A phenylalanine on a strand, close to a helix that carries a second phenylalanine and a leucine, marks the site considered here. It belongs to a RelE/ParE family toxin from a type II toxin-antitoxin system of Campylobacter sp., and the binder is a nanobody. Every structure and every effect on binding described here is a computer prediction, and none has been measured.

Target sequence: MKVEFTDTATKKFLKLDNNIKKRIVQWRSKIEALDNPRDVGKPLTANLAGLWRYRVDFYRLICSIENDKCLVLCVDICKRDVAYSKENAKQILKTLQDYKEKENDL

Starting nanobody: EVQLQESGGGLVQAGGSLRLSCAASGSIVSTYDMGWYRQAPGKQREVVAVIKRSGSTLYVDSVKGRFTISRDNAKNTVYLQMNSLKPEDTAVYYCNVPLGLNYSDDEWGKGTLVTVSS

Modelled complex:
Amino acid sequence: MKVEFTDTATKKFLKLDNNIKKRIVQWRSKIEALDNPRDVGKPLTANLAGLWRYRVDFYRLICSIENDKCLVLCVDICKRDVAYSKENAKQILKTLQDYKEKENDL
Amino acid sequence: EVQLQESGGGLVQAGGSLRLSCAASGSIVSTYDMGWYRQAPGKQREVVAVIKRSGSTLYVDSVKGRFTISRDNAKNTVYLQMNSLKPEDTAVYYCNVPLGLNYSDDEWGKGTLVTVSS
């Protein structure tokens, strides 16, 4: 499956330390090599139910796995301690909705 | 081996314009998100602009409204149009693949020097 990043996730990635950037690129390669991207990571619950999360160092990669598009969409990159706040969850869901609306405008 | 070659830098007065080019080998420009970076003397290399494969563009706040990233997939080339240049824009400019296959310290080109005089 292909890994893509939202504009929000791309902005956050670009501000990360180079060591973390390198590990996220390695994570992308690992996920794209898997037959099932759900073989690693864990499902999210509550406000983010239906989404999936992966760990890279102290960061969490919040993803939407879209089997019908053969796509793993990284919606957000955030530190462990803020990943699941109500504030961050609302932003993640808005980012995902905005991405889906932009894709439909093709 | 991925090869990226920056060009178009030079000396320009404040308020002037330059257009940078990044010629890439293979089909890199159509396959990946592409980015422009810059490094001022004594500073770390920083991102300036990214063009995503989808065509969406991202800019650092200090260049929004003045710089435009674009690409020509047929020529496998990425451009950075720089308008309203300021002395603070003086740097060596580099292109690269921000989320690419070969993110390492040794995969940067020589860059192209932009000097903005007051």

Residues are numbered sequentially along each chain, not by an antibody scheme. In the starting model, the nanobody's framework V47 and CDR2 V50 lean against the target's L14. Also in CDR2, K52, R53, S56 and L58 meet the target's strand and helix between K2 and K11. From CDR3, L99 lies against the two phenylalanines, F5 and F13. Mutations are always in the nanobody, and each design is built on and compared with the reference, the best design up to that point.

The complex between the target and the Y103N variant is predicted to be far less tight than that of the reference. Y103, in CDR3, rests against the target's K21, and with the smaller asparagine there the model finds no reliable way to dock the nanobody. An aromatic ring can cover the hydrocarbon stem of a lysine, and the starting design may depend on that support.

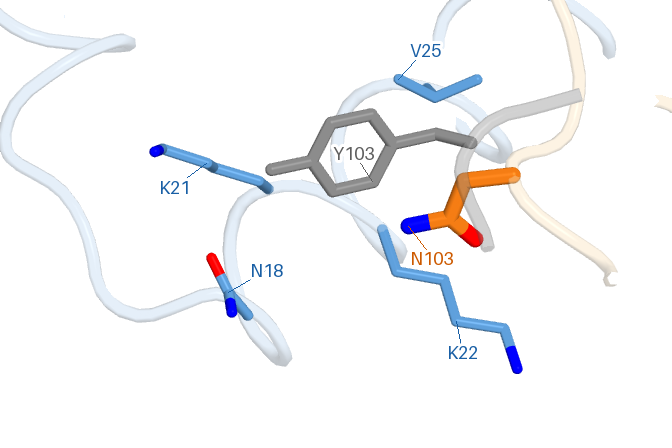
Y103N near the target's K21 and V25, with the old side chain in gray, the new one in orange and target residues in blue. Each close-up shows one of several predicted models, with close polar atoms joined by dashes; the description keeps to bonds found in a majority of the models.

Following T31S, N102R and Y103P, the target is expected to be bound far worse than by the reference. Neither T31 in CDR1 nor N102 in CDR3 has a steady partner beforehand, so Y103's contact with K21 is the obvious loss. Proline also constrains the loop, but the variant's placement is too uncertain to separate the causes.

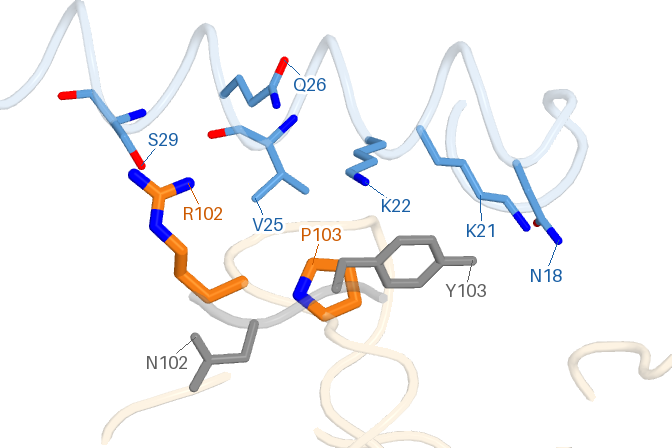
Y103P and N102R near the target's K21, V25 and S29, with the variant laid onto the reference pose.

The thing to know about V50A, G100A and Y103D is that together they greatly weaken the predicted interaction. Alanine shortens the side chain that meets the target's L14, G100 gains a methyl group where it grazes V25, and the ring beside K21 is lost. No convincing complex emerges, even though aspartate could in principle pair with that lysine.

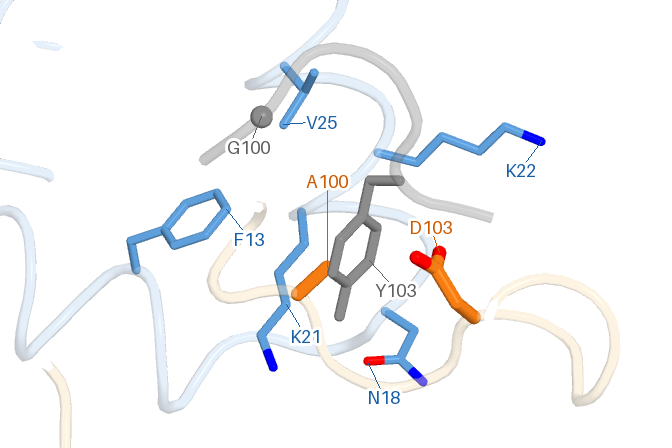
Y103D and G100A near the target's F13, K21 and V25, with the variant laid onto the reference pose.

In simulations, the variant with K52N, S56T and P98R is predicted to bind far less favorably than the reference, and its position on the target is unresolved. In the reference, K52 hydrogen-bonds to the target's T10 and the backbone of F5, while S56 bonds to D7 and K102. Asparagine may be too short to replace the lysine. Alternatively, arginine may suit the spot poorly where CDR3's P98 brushes the nonpolar F13 and L14.

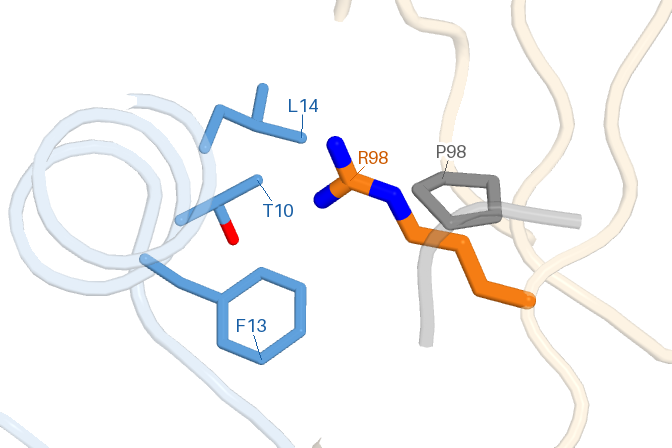
P98R near the target's T10, F13 and L14, with the variant laid onto the reference pose.

With L58I on the binder, predicted binding is about level with the reference. Both side chains lie against T10 and K11 on the target's helix. They are equal in size and both nonpolar, so the position of the branch seems to matter little. The starting design remains the reference.

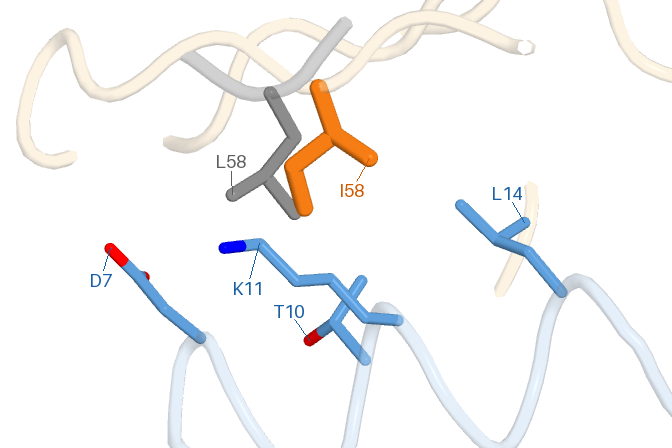
L58I beside the target's T10 and K11.

The variant with K52Y, R53T and G100S is predicted to form a much weaker complex than the reference does. It replaces K52, with its hydrogen bonds, and R53, which forms a salt bridge with the target's E4, and it adds a side chain near V25. The model cannot place it with confidence. Removing both positive charges near the acidic E4 and D7 is one plausible cause.

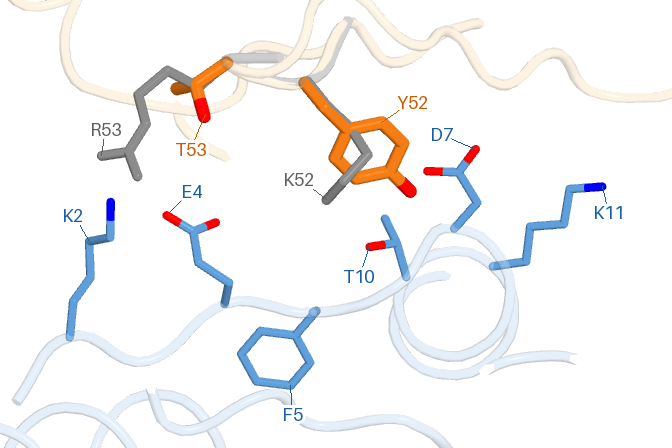
K52Y and R53T near the target's E4, F5, D7 and T10, with the variant laid onto the reference pose.

Following R53G, the target is expected to be bound worse than by the reference. R53 has a mixed setting, attracted to the target's E4 but pressed against the like-charged K2. Glycine removes the whole side chain and may loosen CDR2. The resulting pose is uncertain, so it cannot show whether charge, bulk or backbone stiffness is what matters.

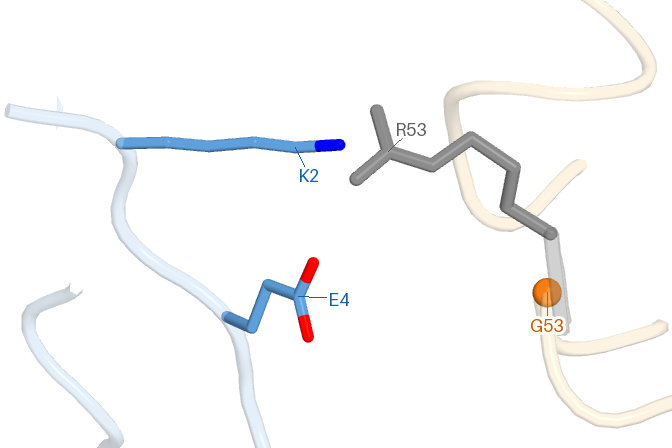
R53G beside the target's K2 and E4.

Taken together, S56T, L58K and L101F sharply weaken the predicted interaction, leaving no dependable docking. L101 in CDR3 has no steady contact to lose. Threonine could disturb the hydrogen bonds that S56 makes to the target's D7 and K102, and lysine at 58 would put a positive charge beside K11. Either could contribute, but neither is tested alone.

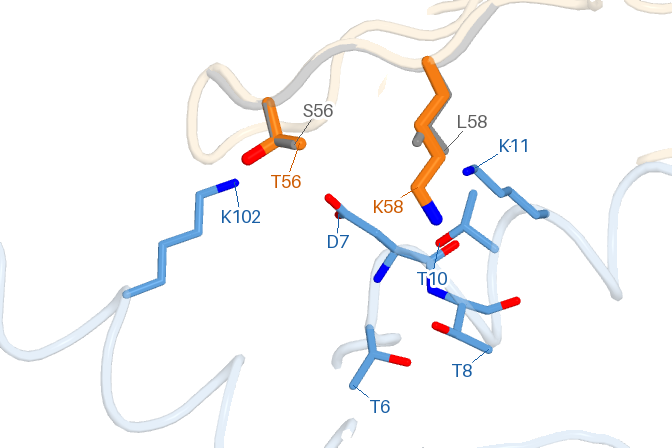
L58K and S56T near the target's D7, K11 and K102, with the variant laid onto the reference pose.

In simulations, the L99F variant is predicted to bind more favorably than the reference. Like the leucine, F99 sits against the target's F5 and F13 and hydrogen-bonds through its own backbone to R28, but it also reaches T10. The larger, flat ring probably fills this aromatic corner more completely. L99F is carried forward as the new reference.

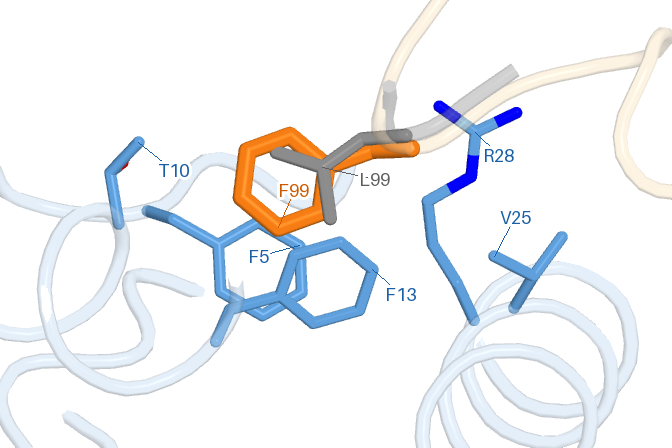
L99F among the target's F5, T10, F13 and R28.

With F99W on the binder, predicted binding is far below the reference. The phenyl ring's fit among F5, T10 and F13 gives way to a complex the model cannot settle. Tryptophan is also aromatic, but its double ring is probably too bulky for the space.

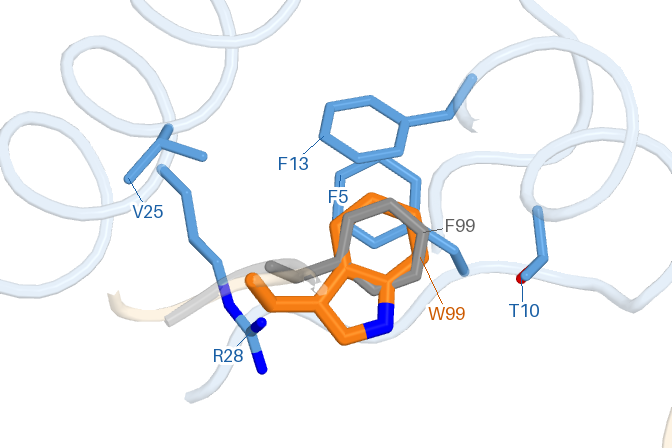
F99W among the target's F5, T10, F13 and R28.

The complex between the target and the variant with T31S, L58I and Y103N is predicted to be tighter than that of the reference. Position 31 gives up a faint touch on the target's K2, I58 keeps the contacts with T10 and K11, and N103 loses the tyrosine's hold on F13 and K21. These contacts do not explain the gain, and no single mutation can be credited. Y103N is very costly in the starting design, so context matters: perhaps F99 now anchors CDR3 well enough without the tyrosine. All three mutations join the reference.

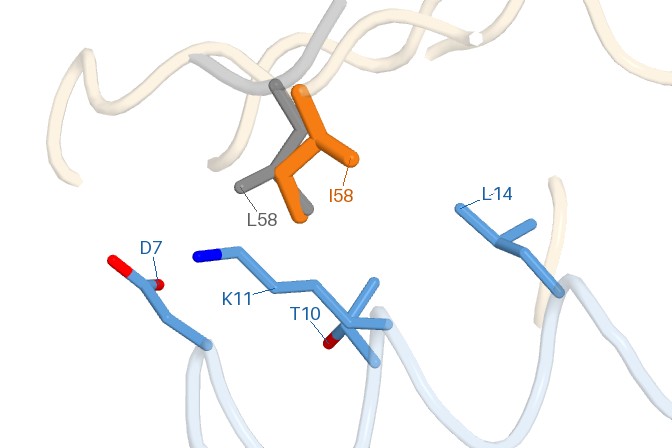
L58I beside the target's T10, K11 and L14.

Following K52T, the target is expected to be bound far worse than by the reference, and no trustworthy pose remains. This mutation isolates K52. Lysine is long enough to lie along the target's T10 and to hydrogen-bond to both that residue and the backbone of F5. Threonine probably cannot span the gap, and it lacks the charge that suits nearby D7.

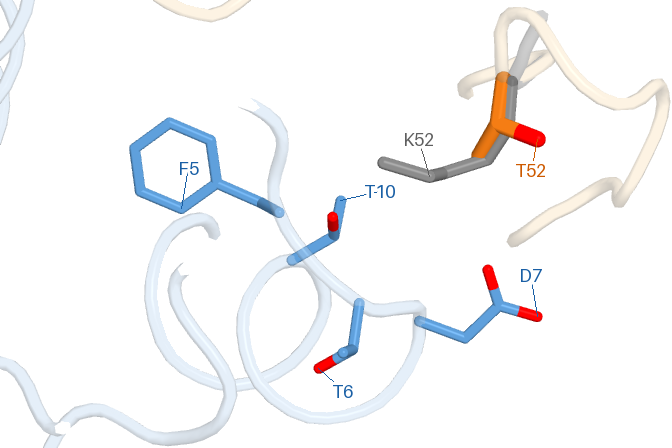
K52T near the target's F5, D7 and T10, with the variant laid onto the reference pose.

The thing to know about R53L is that it leaves the predicted interaction about where it is. The salt bridge to the target's E4 disappears, and leucine only skims K2. That bridge is therefore dispensable in this background, which suggests that the earlier cost of glycine comes from lost bulk or added flexibility. The reference keeps R53.

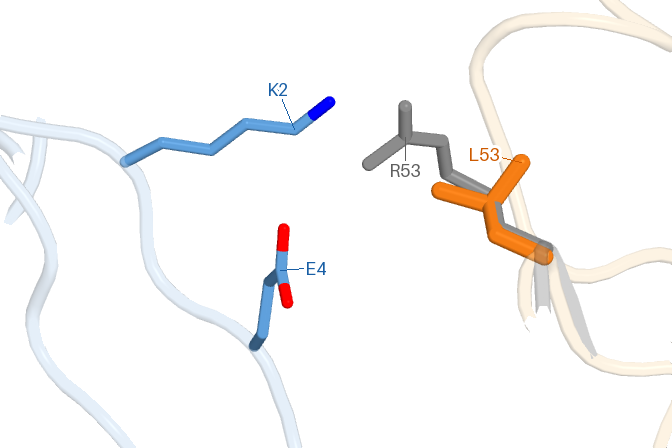
R53L beside the target's K2 and E4.

In simulations, the variant with I58L, F99L and N103Y is expected to bind far less favorably than the reference. It is the starting sequence with only T31S retained. L58 adds a contact with the target's L14 and Y103 returns to K21, while L99 no longer reaches T10. More contacts need not mean a better design. Losing the phenyl ring is likely part of the cost, given the effect of L99F alone.

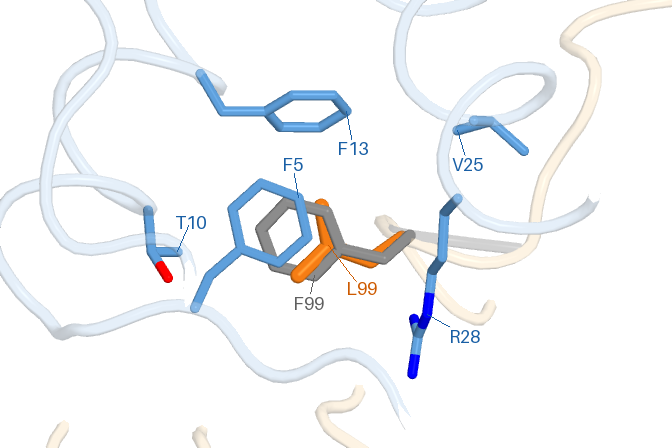
F99L among the target's F5, T10, F13 and R28.

With D105N on the binder, predicted binding is up on the reference. D105 in CDR3 has no steady target contact, and N105 only brushes V25. The clearer change is nearby, where the backbone of the nanobody's N102 gains a hydrogen bond to the target's R28. Removing the negative charge may let the loop settle closer to the helix. D105N is kept, and models of this new reference also show the N102 backbone and N103 bonding to the target's S29.

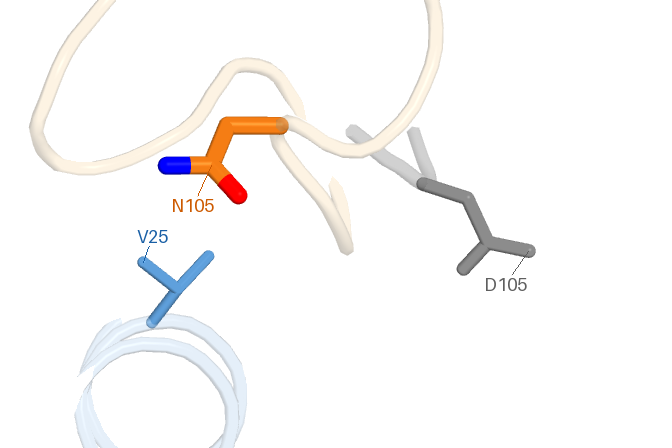
D105N beside the target's V25, with the previous binder laid onto the new pose.

The variant with K52Y, P98F and N102S is predicted to bind far less tightly than the reference, with no well-defined complex. It gives up the lysine's bonds to F5 and T10 and puts a large ring where proline just touches F13 and V25. Serine could in principle keep N102's bonds, since they use the backbone. The loss of K52 is a likely contributor, in line with K52T.

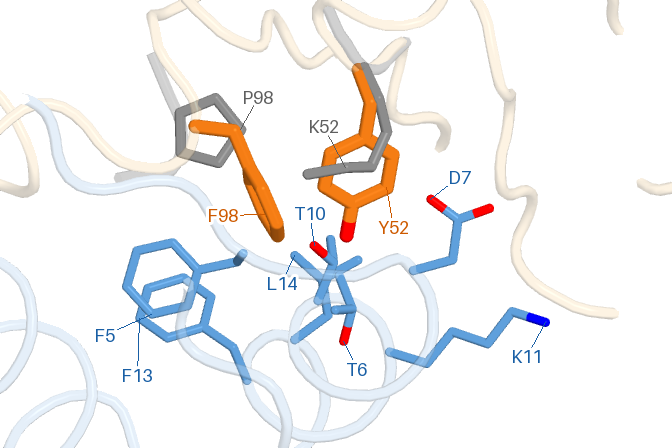
K52Y and P98F near the target's F5, T10 and F13, with the variant laid onto the reference pose.

Following F99Y, the target is expected to be bound far worse than by the reference, and the docking becomes uncertain. Tyrosine adds only a hydroxyl to the ring that nestles among F5, T10 and F13. That group may have no room, or no partner to replace the water it sheds. Together with tryptophan, it points to a snug, mostly nonpolar space.

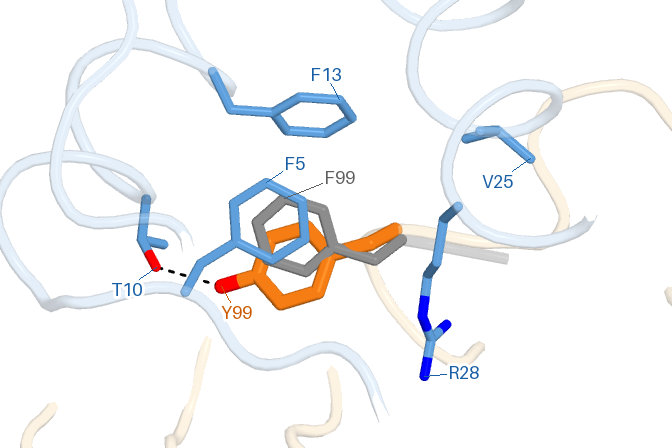
F99Y among the target's F5, T10, F13 and R28.

Taken together, G100W, N103Q and S104H greatly weaken the predicted interaction. Despite its size, W100 touches the target's V25 and R28 as lightly as glycine does. Q103 loses the hydrogen bond to S29, H104 loses the serine's faint contact with V25, and the N102 backbone no longer bonds to R28. The larger side chains may collectively push CDR3 away from the helix.

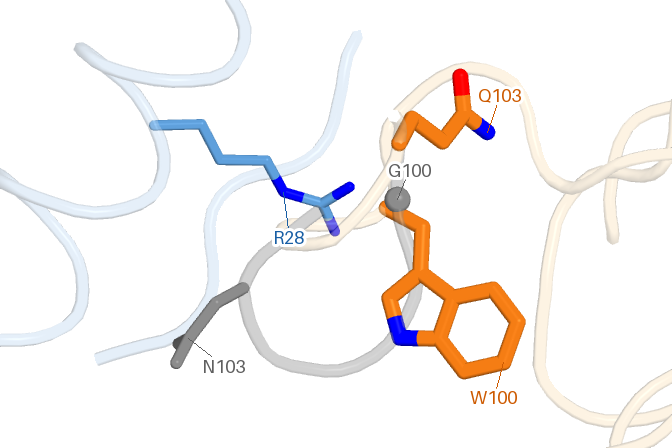
N103Q and G100W near the target's R28, with the previous binder laid onto the new pose.

The best design overall carries T31S, L58I, L99F, Y103N and D105N. It is predicted to bind far better than the starting nanobody, although confidence in its modelled interface is only moderate.

Final nanobody: EVQLQESGGGLVQAGGSLRLSCAASGSIVSSYDMGWYRQAPGKQREVVAVIKRSGSTIYVDSVKGRFTISRDNAKNTVYLQMNSLKPEDTAVYYCNVPFGLNNSNDEWGKGTLVTVSS

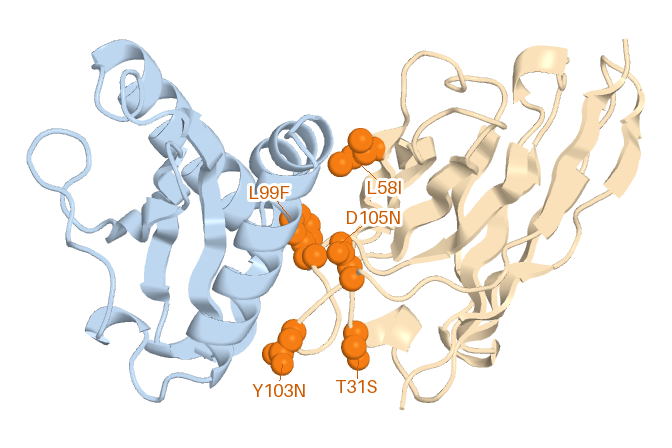
The final complex, with the target in pale blue, the binder in pale orange and the side chains that differ from the start as orange spheres.

For this target, the predictions favor a binder anchored at positions 99 and 52. Position 99 does best with phenylalanine against the target's F5, T10 and F13, with leucine less effective and tyrosine or tryptophan much worse. Position 52 favors lysine, which reaches T10 and the backbone of F5. Around these anchors, the best design keeps valines at 47 and 50 against L14 and serine at 56 bonded to D7, though none is tested alone. Position 58 accepts leucine or isoleucine beside T10 and K11, and position 53 accepts arginine or leucine.

In CDR3, the predictions favor neutral asparagine over aspartate at 105 and a loop that can hydrogen-bond to the target's R28 and S29. Asparagine at 103 serves in the later designs, which have F99, but not in the starting one. The changes to avoid are replacing K52, putting glycine at 53 and enlarging the ring at 99. Replacing P98 or G100 also calls for caution, although those changes fare poorly only as tested, alongside other mutations.